# Designing a minibinder against a PTS IIA subunit

The target was subunit IIA of a PTS sugar transporter from Companilactobacillus sp., possibly one domain of the full protein.

Target sequence: MKISLRNNFENVELTNNNQIEAVKKTAELLAIDLGASYQEIVSGLFAREAVSDTDVGEGVVINHAYSSDVKEPVLFVVSFDHEIGWNYPDVTPVDTIIAIVLPVSFQDHNFVQSVRDNVRLKIETGETFTDVRIDSANNAELDDNLNTFLLHPALA

Its site combined a largely nonpolar helical surface with loops bearing acidic side chains. An 89-residue minibinder met this site through helices 1 and 3.

Starting binder sequence: MSEEEREELLEAAFEALMRVLAALLNLMESHPDDPEIRAELKQLHRRVVERVEETLAEEAGSRKGRRLRHLVKEMAESFEEEEERARRR

Here is the predicted structure of the unmutated complex.
Amino acid sequence: MKISLRNNFENVELTNNNQIEAVKKTAELLAIDLGASYQEIVSGLFAREAVSDTDVGEGVVINHAYSSDVKEPVLFVVSFDHEIGWNYPDVTPVDTIIAIVLPVSFQDHNFVQSVRDNVRLKIETGETFTDVRIDSANNAELDDNLNTFLLHPALA
Amino acid sequence: MSEEEREELLEAAFEALMRVLAALLNLMESHPDDPEIRAELKQLHRRVVERVEETLAEEAGSRKGRRLRHLVKEMAESFEEEEERARRR
């Protein structure tokens, strides 16, 4: 599977640097960019945060929401200008959310968890999202490199 | 019931609770100039948060319970900030 990178938002500012404001801002940016329901996106992101850890290491969270307004999976990167505490009570500093918006018809409900597990293993073996950014000269290269980072199996 | 089945039910319940709280916050944010709707949302939000916190008191020793309790607390604070902001105009 390939998930097209729709947009890469950098240096995003928050009124307050906390998890709630980060999730709300992410959903706002995604909803505006897609012309999609903010409520579907924000509620999906919060619902996922209640289940289990979304951070994958190196200050990165991978989260998702289902939207009735998209026809194919799409990918966003949202990078904040400050670190945000995540996964209370074991506060983990986060500065990046990788958000996947899935059509409501999407059948593989374990897909994003498999992506998180794959990326966690890659990070444990020395790959980083920072290197993905450094190796990407533009958004087209970022799209390709991010798809490899997220979707190609970790070896080893 | 197996431990895996219990955990799956708790996860589904926590997802549903967070969807309700997110919806209440969004509705409050979407109706800044309707004092009747805001008063009803405030009362409903208070009832929901109180019930959730009572339920989570039984799960306070687990990581999942502490995570959800933290999220609920921060969502409630965000809701209260939104209610206060509209009063100040």

All structures and binding effects here were computed; none were measured. Each trial mutated the working design, meaning the best binder so far, and was compared with it.

## Helix 1 and the target's Phe46 face

Trial 1 combined Met18→Val, Asn26→Thr and Lys64→Gln. Met18 had packed on target Phe46 and Ala50, Asn26 had touched target Tyr38 and hydrogen-bonded to Gln39, and Lys64 had grazed target Val51. The short version: likely better binding. Val18 and Thr26 kept their predecessors' partners, while Gln64 hydrogen-bonded to the backbone of target Val51. That bond or the more compact side chains may have helped, and all three mutations were carried forward.

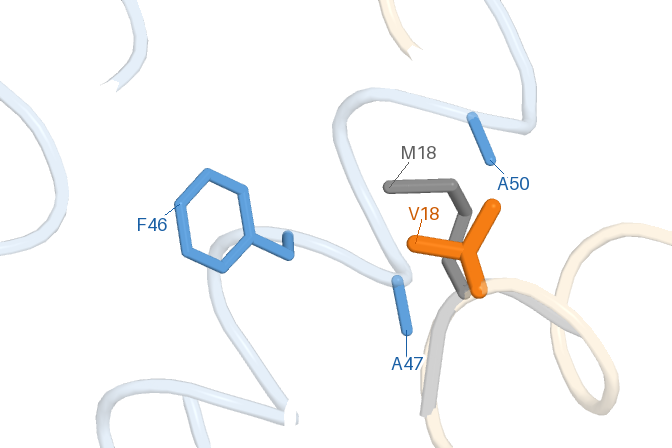
Met18→Val beside target Phe46, Ala47 and Ala50, with the old side chain gray, the new one orange and target residues blue. Dashes in these pictures mark polar contacts in a single prediction; the description keeps to bonds found in a majority of the models.

Trial 2 made Ala22→Met, where alanine had rested against target Ser43 and Phe46. This mutation was expected to make binding far weaker. Methionine reached target Val42 and Phe46 but left Ser43, and binder Thr26 and Leu68 lost packing on target Gln39 and Ala50, respectively. The space probably suited only a small side chain, so Ala22 stayed.

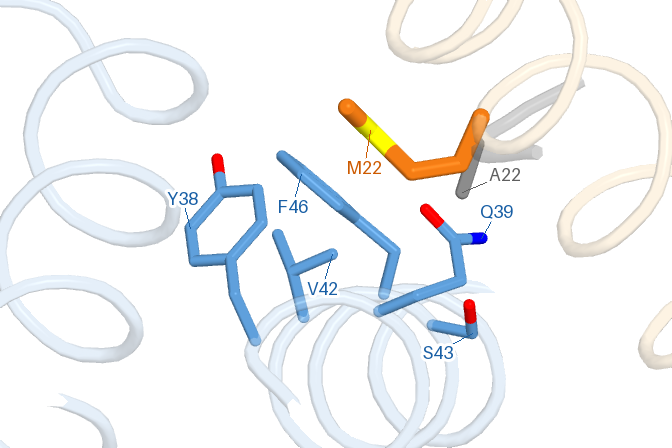
Ala22→Met with target Tyr38, Gln39, Val42, Ser43 and Phe46.

Trial 3 paired Val18→Thr with His70→Tyr. Val18 had packed on target Phe46 and Ala50, and His70 on target Tyr88. The predicted change in binding was a large decrease. No reliable bound arrangement emerged, and the pair was dropped. A hydroxyl facing a nonpolar patch could have been costly, as could the larger ring at position 70.

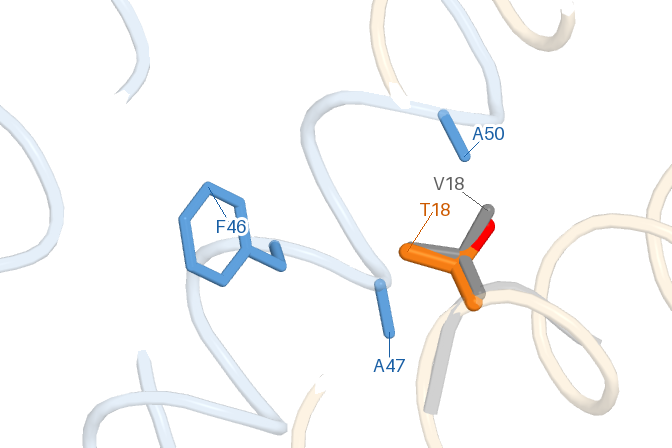
Val18→Thr with target Phe46, Ala47 and Ala50.

## Around the target's Ala47 and Asp53

Trial 4 introduced Glu4→Ala, Arg19→Ala and Leu68→Gln. Glu4 had no lasting target contact, Arg19 had lain against target Ala47, and Leu68 against target Ala50. In brief, binding was likely worse. Ala4 remained out of contact, Ala19 made a backbone hydrogen bond to target Ser43, and Gln68 bonded to the backbone of target Ala50. These bonds perhaps failed to repay the lost packing, and the set was discarded.

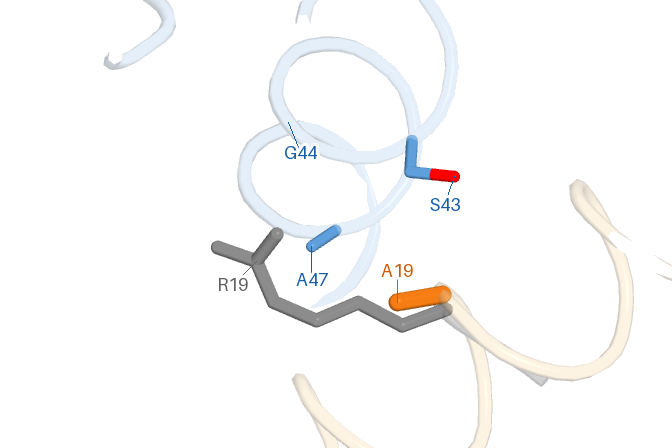
Arg19→Ala with target Ser43, Gly44 and Ala47.

Trial 5 brought together Glu15→Leu, Arg19→Ile and Glu29→Lys. Glu15 had touched target Ala47 and Val51, Arg19 had touched Ala47, and Glu29 had formed a salt bridge with target Lys24. Together they were expected to weaken binding greatly. The complex could not be modelled with confidence, and none was kept. Placing lysine opposite lysine was a plausible cause, although the branched replacements might also have fitted poorly.

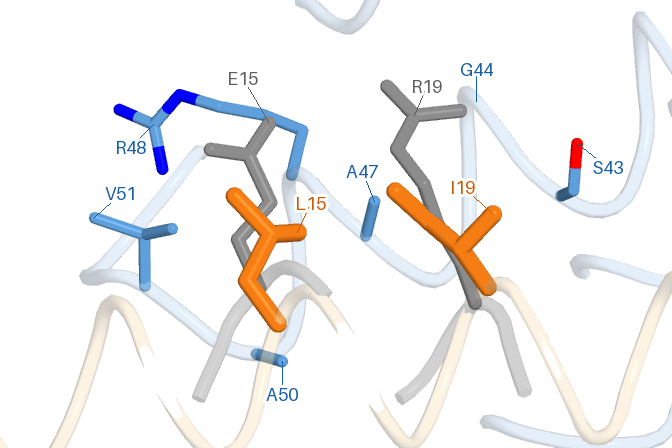
Glu15→Leu and Arg19→Ile with target Ser43, Gly44, Ala47, Arg48, Ala50 and Val51.

Trial 6 tested Thr26→Tyr, Gln64→Leu and Arg67→Ala. Thr26 had contacted target Tyr38 and Gln39, and Gln64 the backbone of target Val51. Arg67 had paired with target Asp53, bonded to the Glu49 backbone and packed on Ser52 and Asn87. Computed binding fell sharply. With no dependable placement for the binder, the variant was set aside. Removing so much polar anchoring probably hurt, though tyrosine's bulk could have contributed.

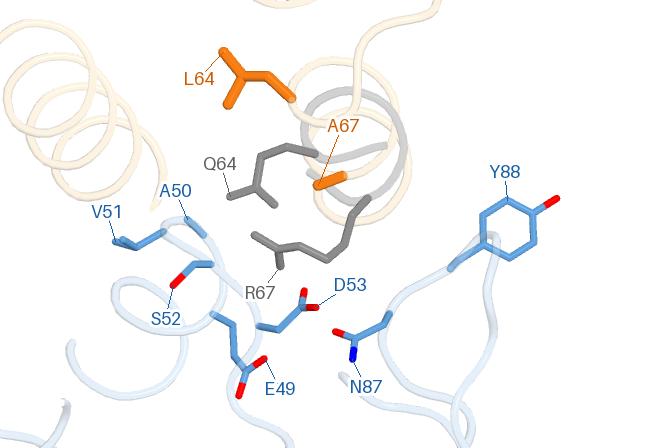
Arg67→Ala and Gln64→Leu, overlaid on the earlier design's pose, with target Glu49, Ala50, Val51, Ser52, Asp53, Asn87 and Tyr88.

Trial 7 made Arg69→Ala, at a helix 3 position without steady target contact. The upshot: likely little or no change in binding. Alanine did not engage the target either, which suggested that this arginine was dispensable. The working design stayed as it was.

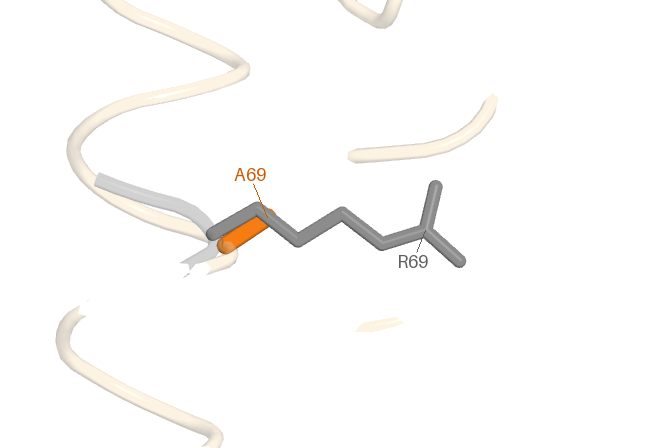
Arg69→Ala, with no target residue near enough to draw.

## Helix 1 along the target's Gln39 to Val51

Trial 8 combined Ala16→Glu, Ala22→Ser and Ala23→Val. Ala16 had no regular partner, Ala22 had packed on target Ser43 and Phe46, and Ala23 had just brushed target Gln39. Adding these mutations was predicted to tighten binding. Ser22 hydrogen-bonded to target Gln39 and Ser43, Val23 packed on Gln39, and Glu16 stayed clear of the target. Serine plausibly supplied a polar group while remaining small enough to fit, though its effect was not isolated. All three joined the working design.

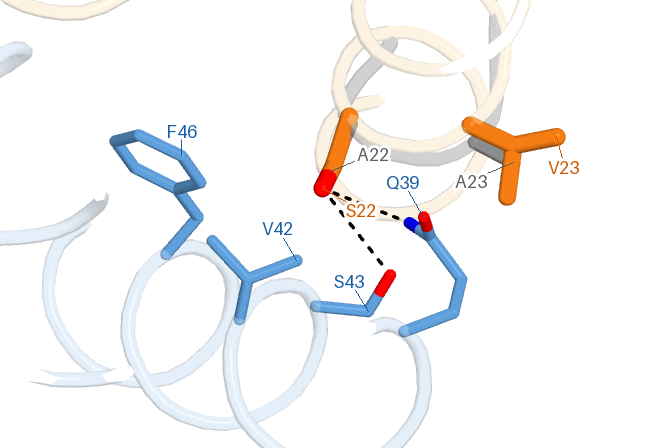
Ala22→Ser and Ala23→Val with target Gln39, Val42, Ser43 and Phe46.

Trial 9 paired Phe14→Leu with Glu15→Ala. Phe14 had no steady target contact, and Glu15 had leaned on target Val51. The modelled effect on binding was an increase. Leu14 made no lasting contact, Ala15 settled on target Ala47, and binder Arg19 and Ser22 gained packing on target Ser43 and Phe46, respectively. Smaller side chains may have let the helices sit closer, and both were retained.

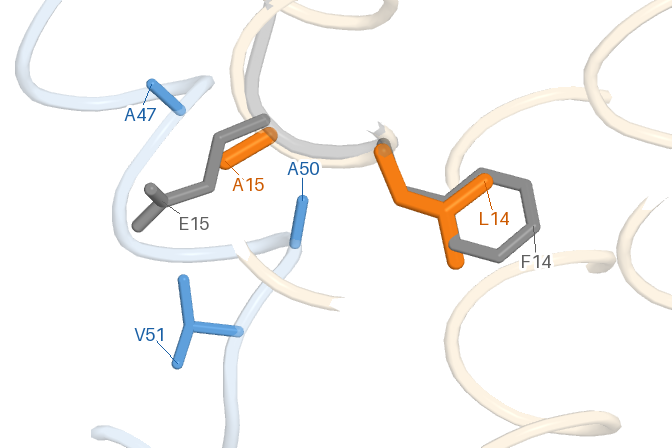
Glu15→Ala and Phe14→Leu with target Ala47, Ala50 and Val51.

Trial 10 introduced Ser22→Asn and Leu68→Met. Ser22 had hydrogen-bonded to target Ser43 and touched Phe46, while Leu68 had packed on target Ala50. In short, binding was likely much worse. No convincing complex was obtained, and both were dropped. Crowding by asparagine would have agreed with the earlier methionine result at position 22, but Met68 could have shared the blame.

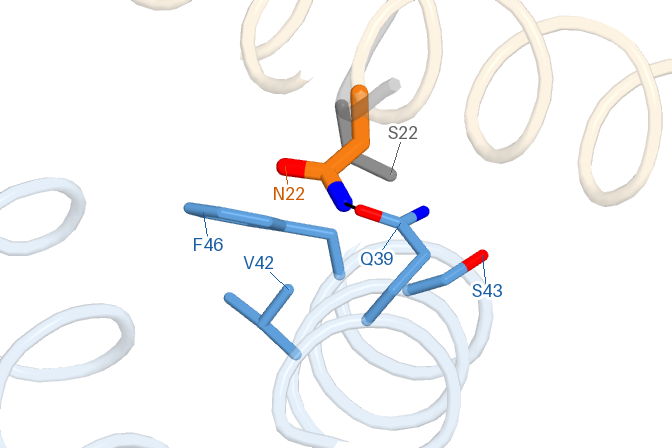
Ser22→Asn with target Gln39, Val42, Ser43 and Phe46.

## Helix 3 and its surroundings

Trial 11 tested Glu29→Tyr, Arg63→Ser and Arg66→Leu. Glu29 had paired with target Lys24, Arg63 had paired with target Asp53 and touched Pro89, and Arg66 had packed on target Tyr88. These mutations were expected to loosen binding considerably. Tyr29 merely packed on Lys24, Ser63 lost touch with the target, and Leu66 hardly reached Tyr88. Binder Ser22 also lost its bond to target Ser43. Giving up the salt bridges was the likeliest cost, and the set was rejected.

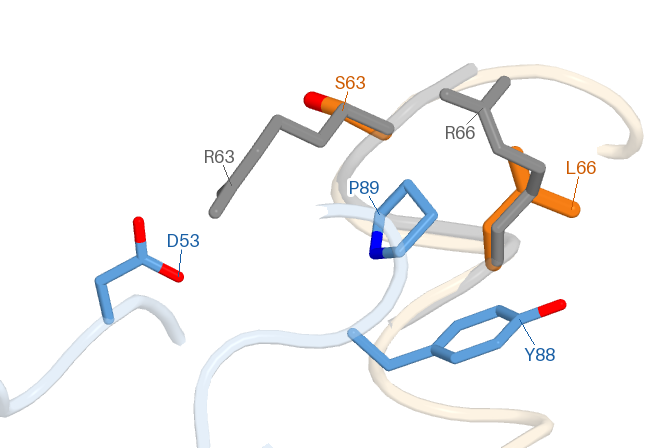
Arg63→Ser and Arg66→Leu with target Asp53, Tyr88 and Pro89.

Trial 12 made Met75→Leu, where methionine had packed on target Ile20 and Phe46. The calculation gave a decrease in binding. Leucine kept both partners, and some packing appeared elsewhere, but binder Ser22, Thr26 and Arg67 lost hydrogen bonds to the target. The branched, less flexible side chain may have nudged the binder out of alignment, so Met75 stayed.

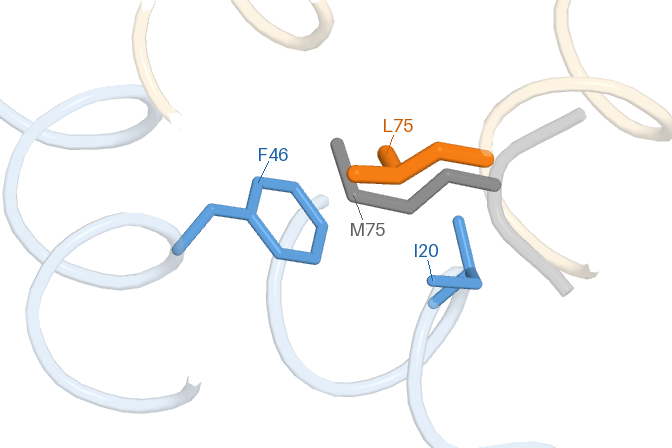
Met75→Leu with target Ile20 and Phe46.

Trial 13 made Glu36→Ala in helix 2, where glutamate had no steady target contact. The summary: likely better binding. Alanine had no contact either, but binder Gln64 switched from the target's Val51 backbone to Asp53. Binder Arg67 gained a salt bridge with target Glu49 and traded backbone bonds at Ala50 and Val51 for one at Ser52. The contacts did not reveal how this distant mutation acted, though less negative charge might have suited the acidic site. Ala36 was carried forward.

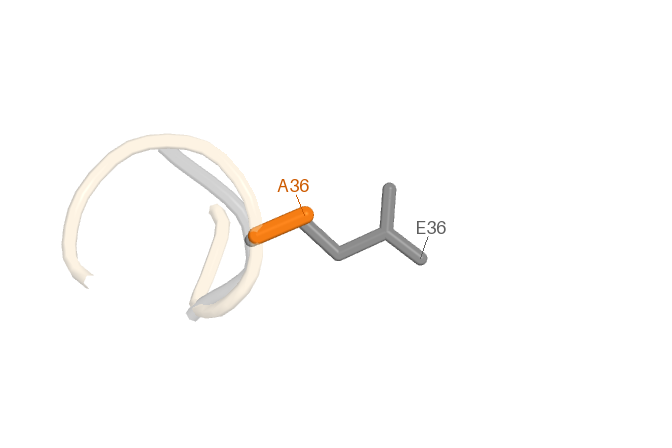
Glu36→Ala, with no target residue within drawing range.

Trial 14 made Leu71→Met, where leucine had packed on target Phe46 and Glu49. This mutation was expected to leave binding about the same. Methionine touched target Gln19, Glu49 and Ala50, while binder Arg67 lost its salt bridge to Glu49. Gains and losses apparently balanced, and Leu71 remained.

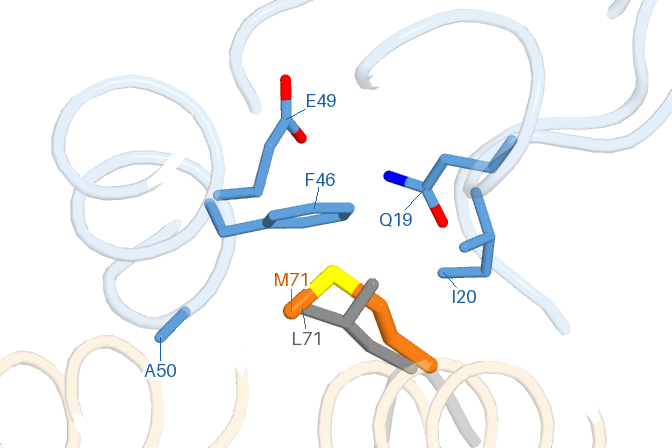
Leu71→Met with target Gln19, Ile20, Phe46, Glu49 and Ala50.

Trial 15 paired Leu68→Phe with Glu74→Gln. Leu68 had rested on target Ala50, and Glu74 on target Ile20. The predicted change in binding was a steep drop. Both replacements kept those partners, but contacts shifted elsewhere: binder Ala15 left target Ala47, and Ser22 left target Phe46. The bulky ring may have wedged the helices apart, although the lost charge could also have mattered. Neither was kept.

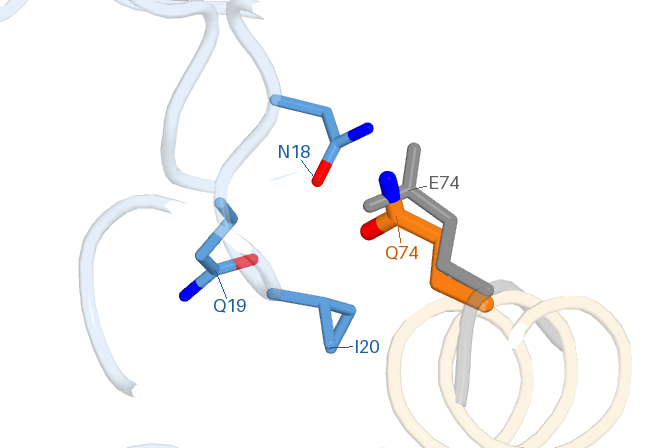
Glu74→Gln with target Asn18, Gln19 and Ile20.

## The interface as a whole

The best design came from trial 13 and held the mutations of trials 1, 8, 9 and 13. It was predicted to bind far better than the starting binder, with a confidently modelled interface.

Final binder sequence: MSEEEREELLEAALAELVRVLSVLLTLMESHPDDPAIRAELKQLHRRVVERVEETLAEEAGSRQGRRLRHLVKEMAESFEEEEERARRR

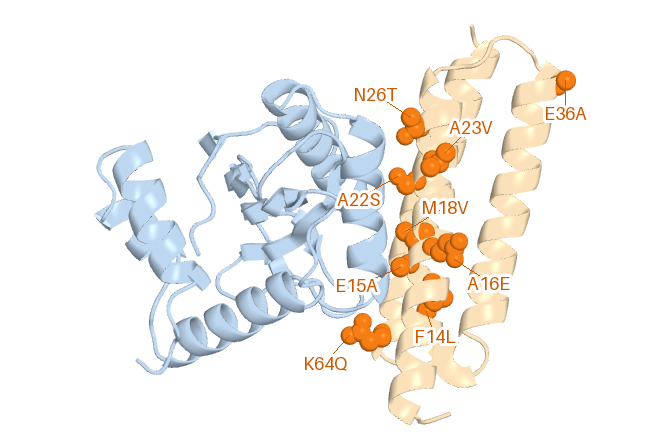
The final complex, with the target pale blue, the binder pale orange and side chains that differ from the start as orange spheres.

The predictions favored compact helix 1 side chains against the target helix: Ala15 on target Ala47, Val18 on Phe46 and Ala50, and Ser22, Val23 and Thr26 around Gln39 and Ser43. On helix 3, they favored nonpolar packing by Leu68 on target Ala50, leucine or methionine at 71, and Met75 on target Ile20 and Phe46. At the edges, the favored design had complementary polar groups, with binder Glu29 facing target Lys24, and binder Arg63, Gln64 and Arg67 around target Asp53.

The clearest things to avoid, by these predictions, were bulk at binder position 22 and leucine at 75. Variants that removed the salt bridges or replaced Arg19 or Leu68 also fared poorly in the models, though always alongside other mutations.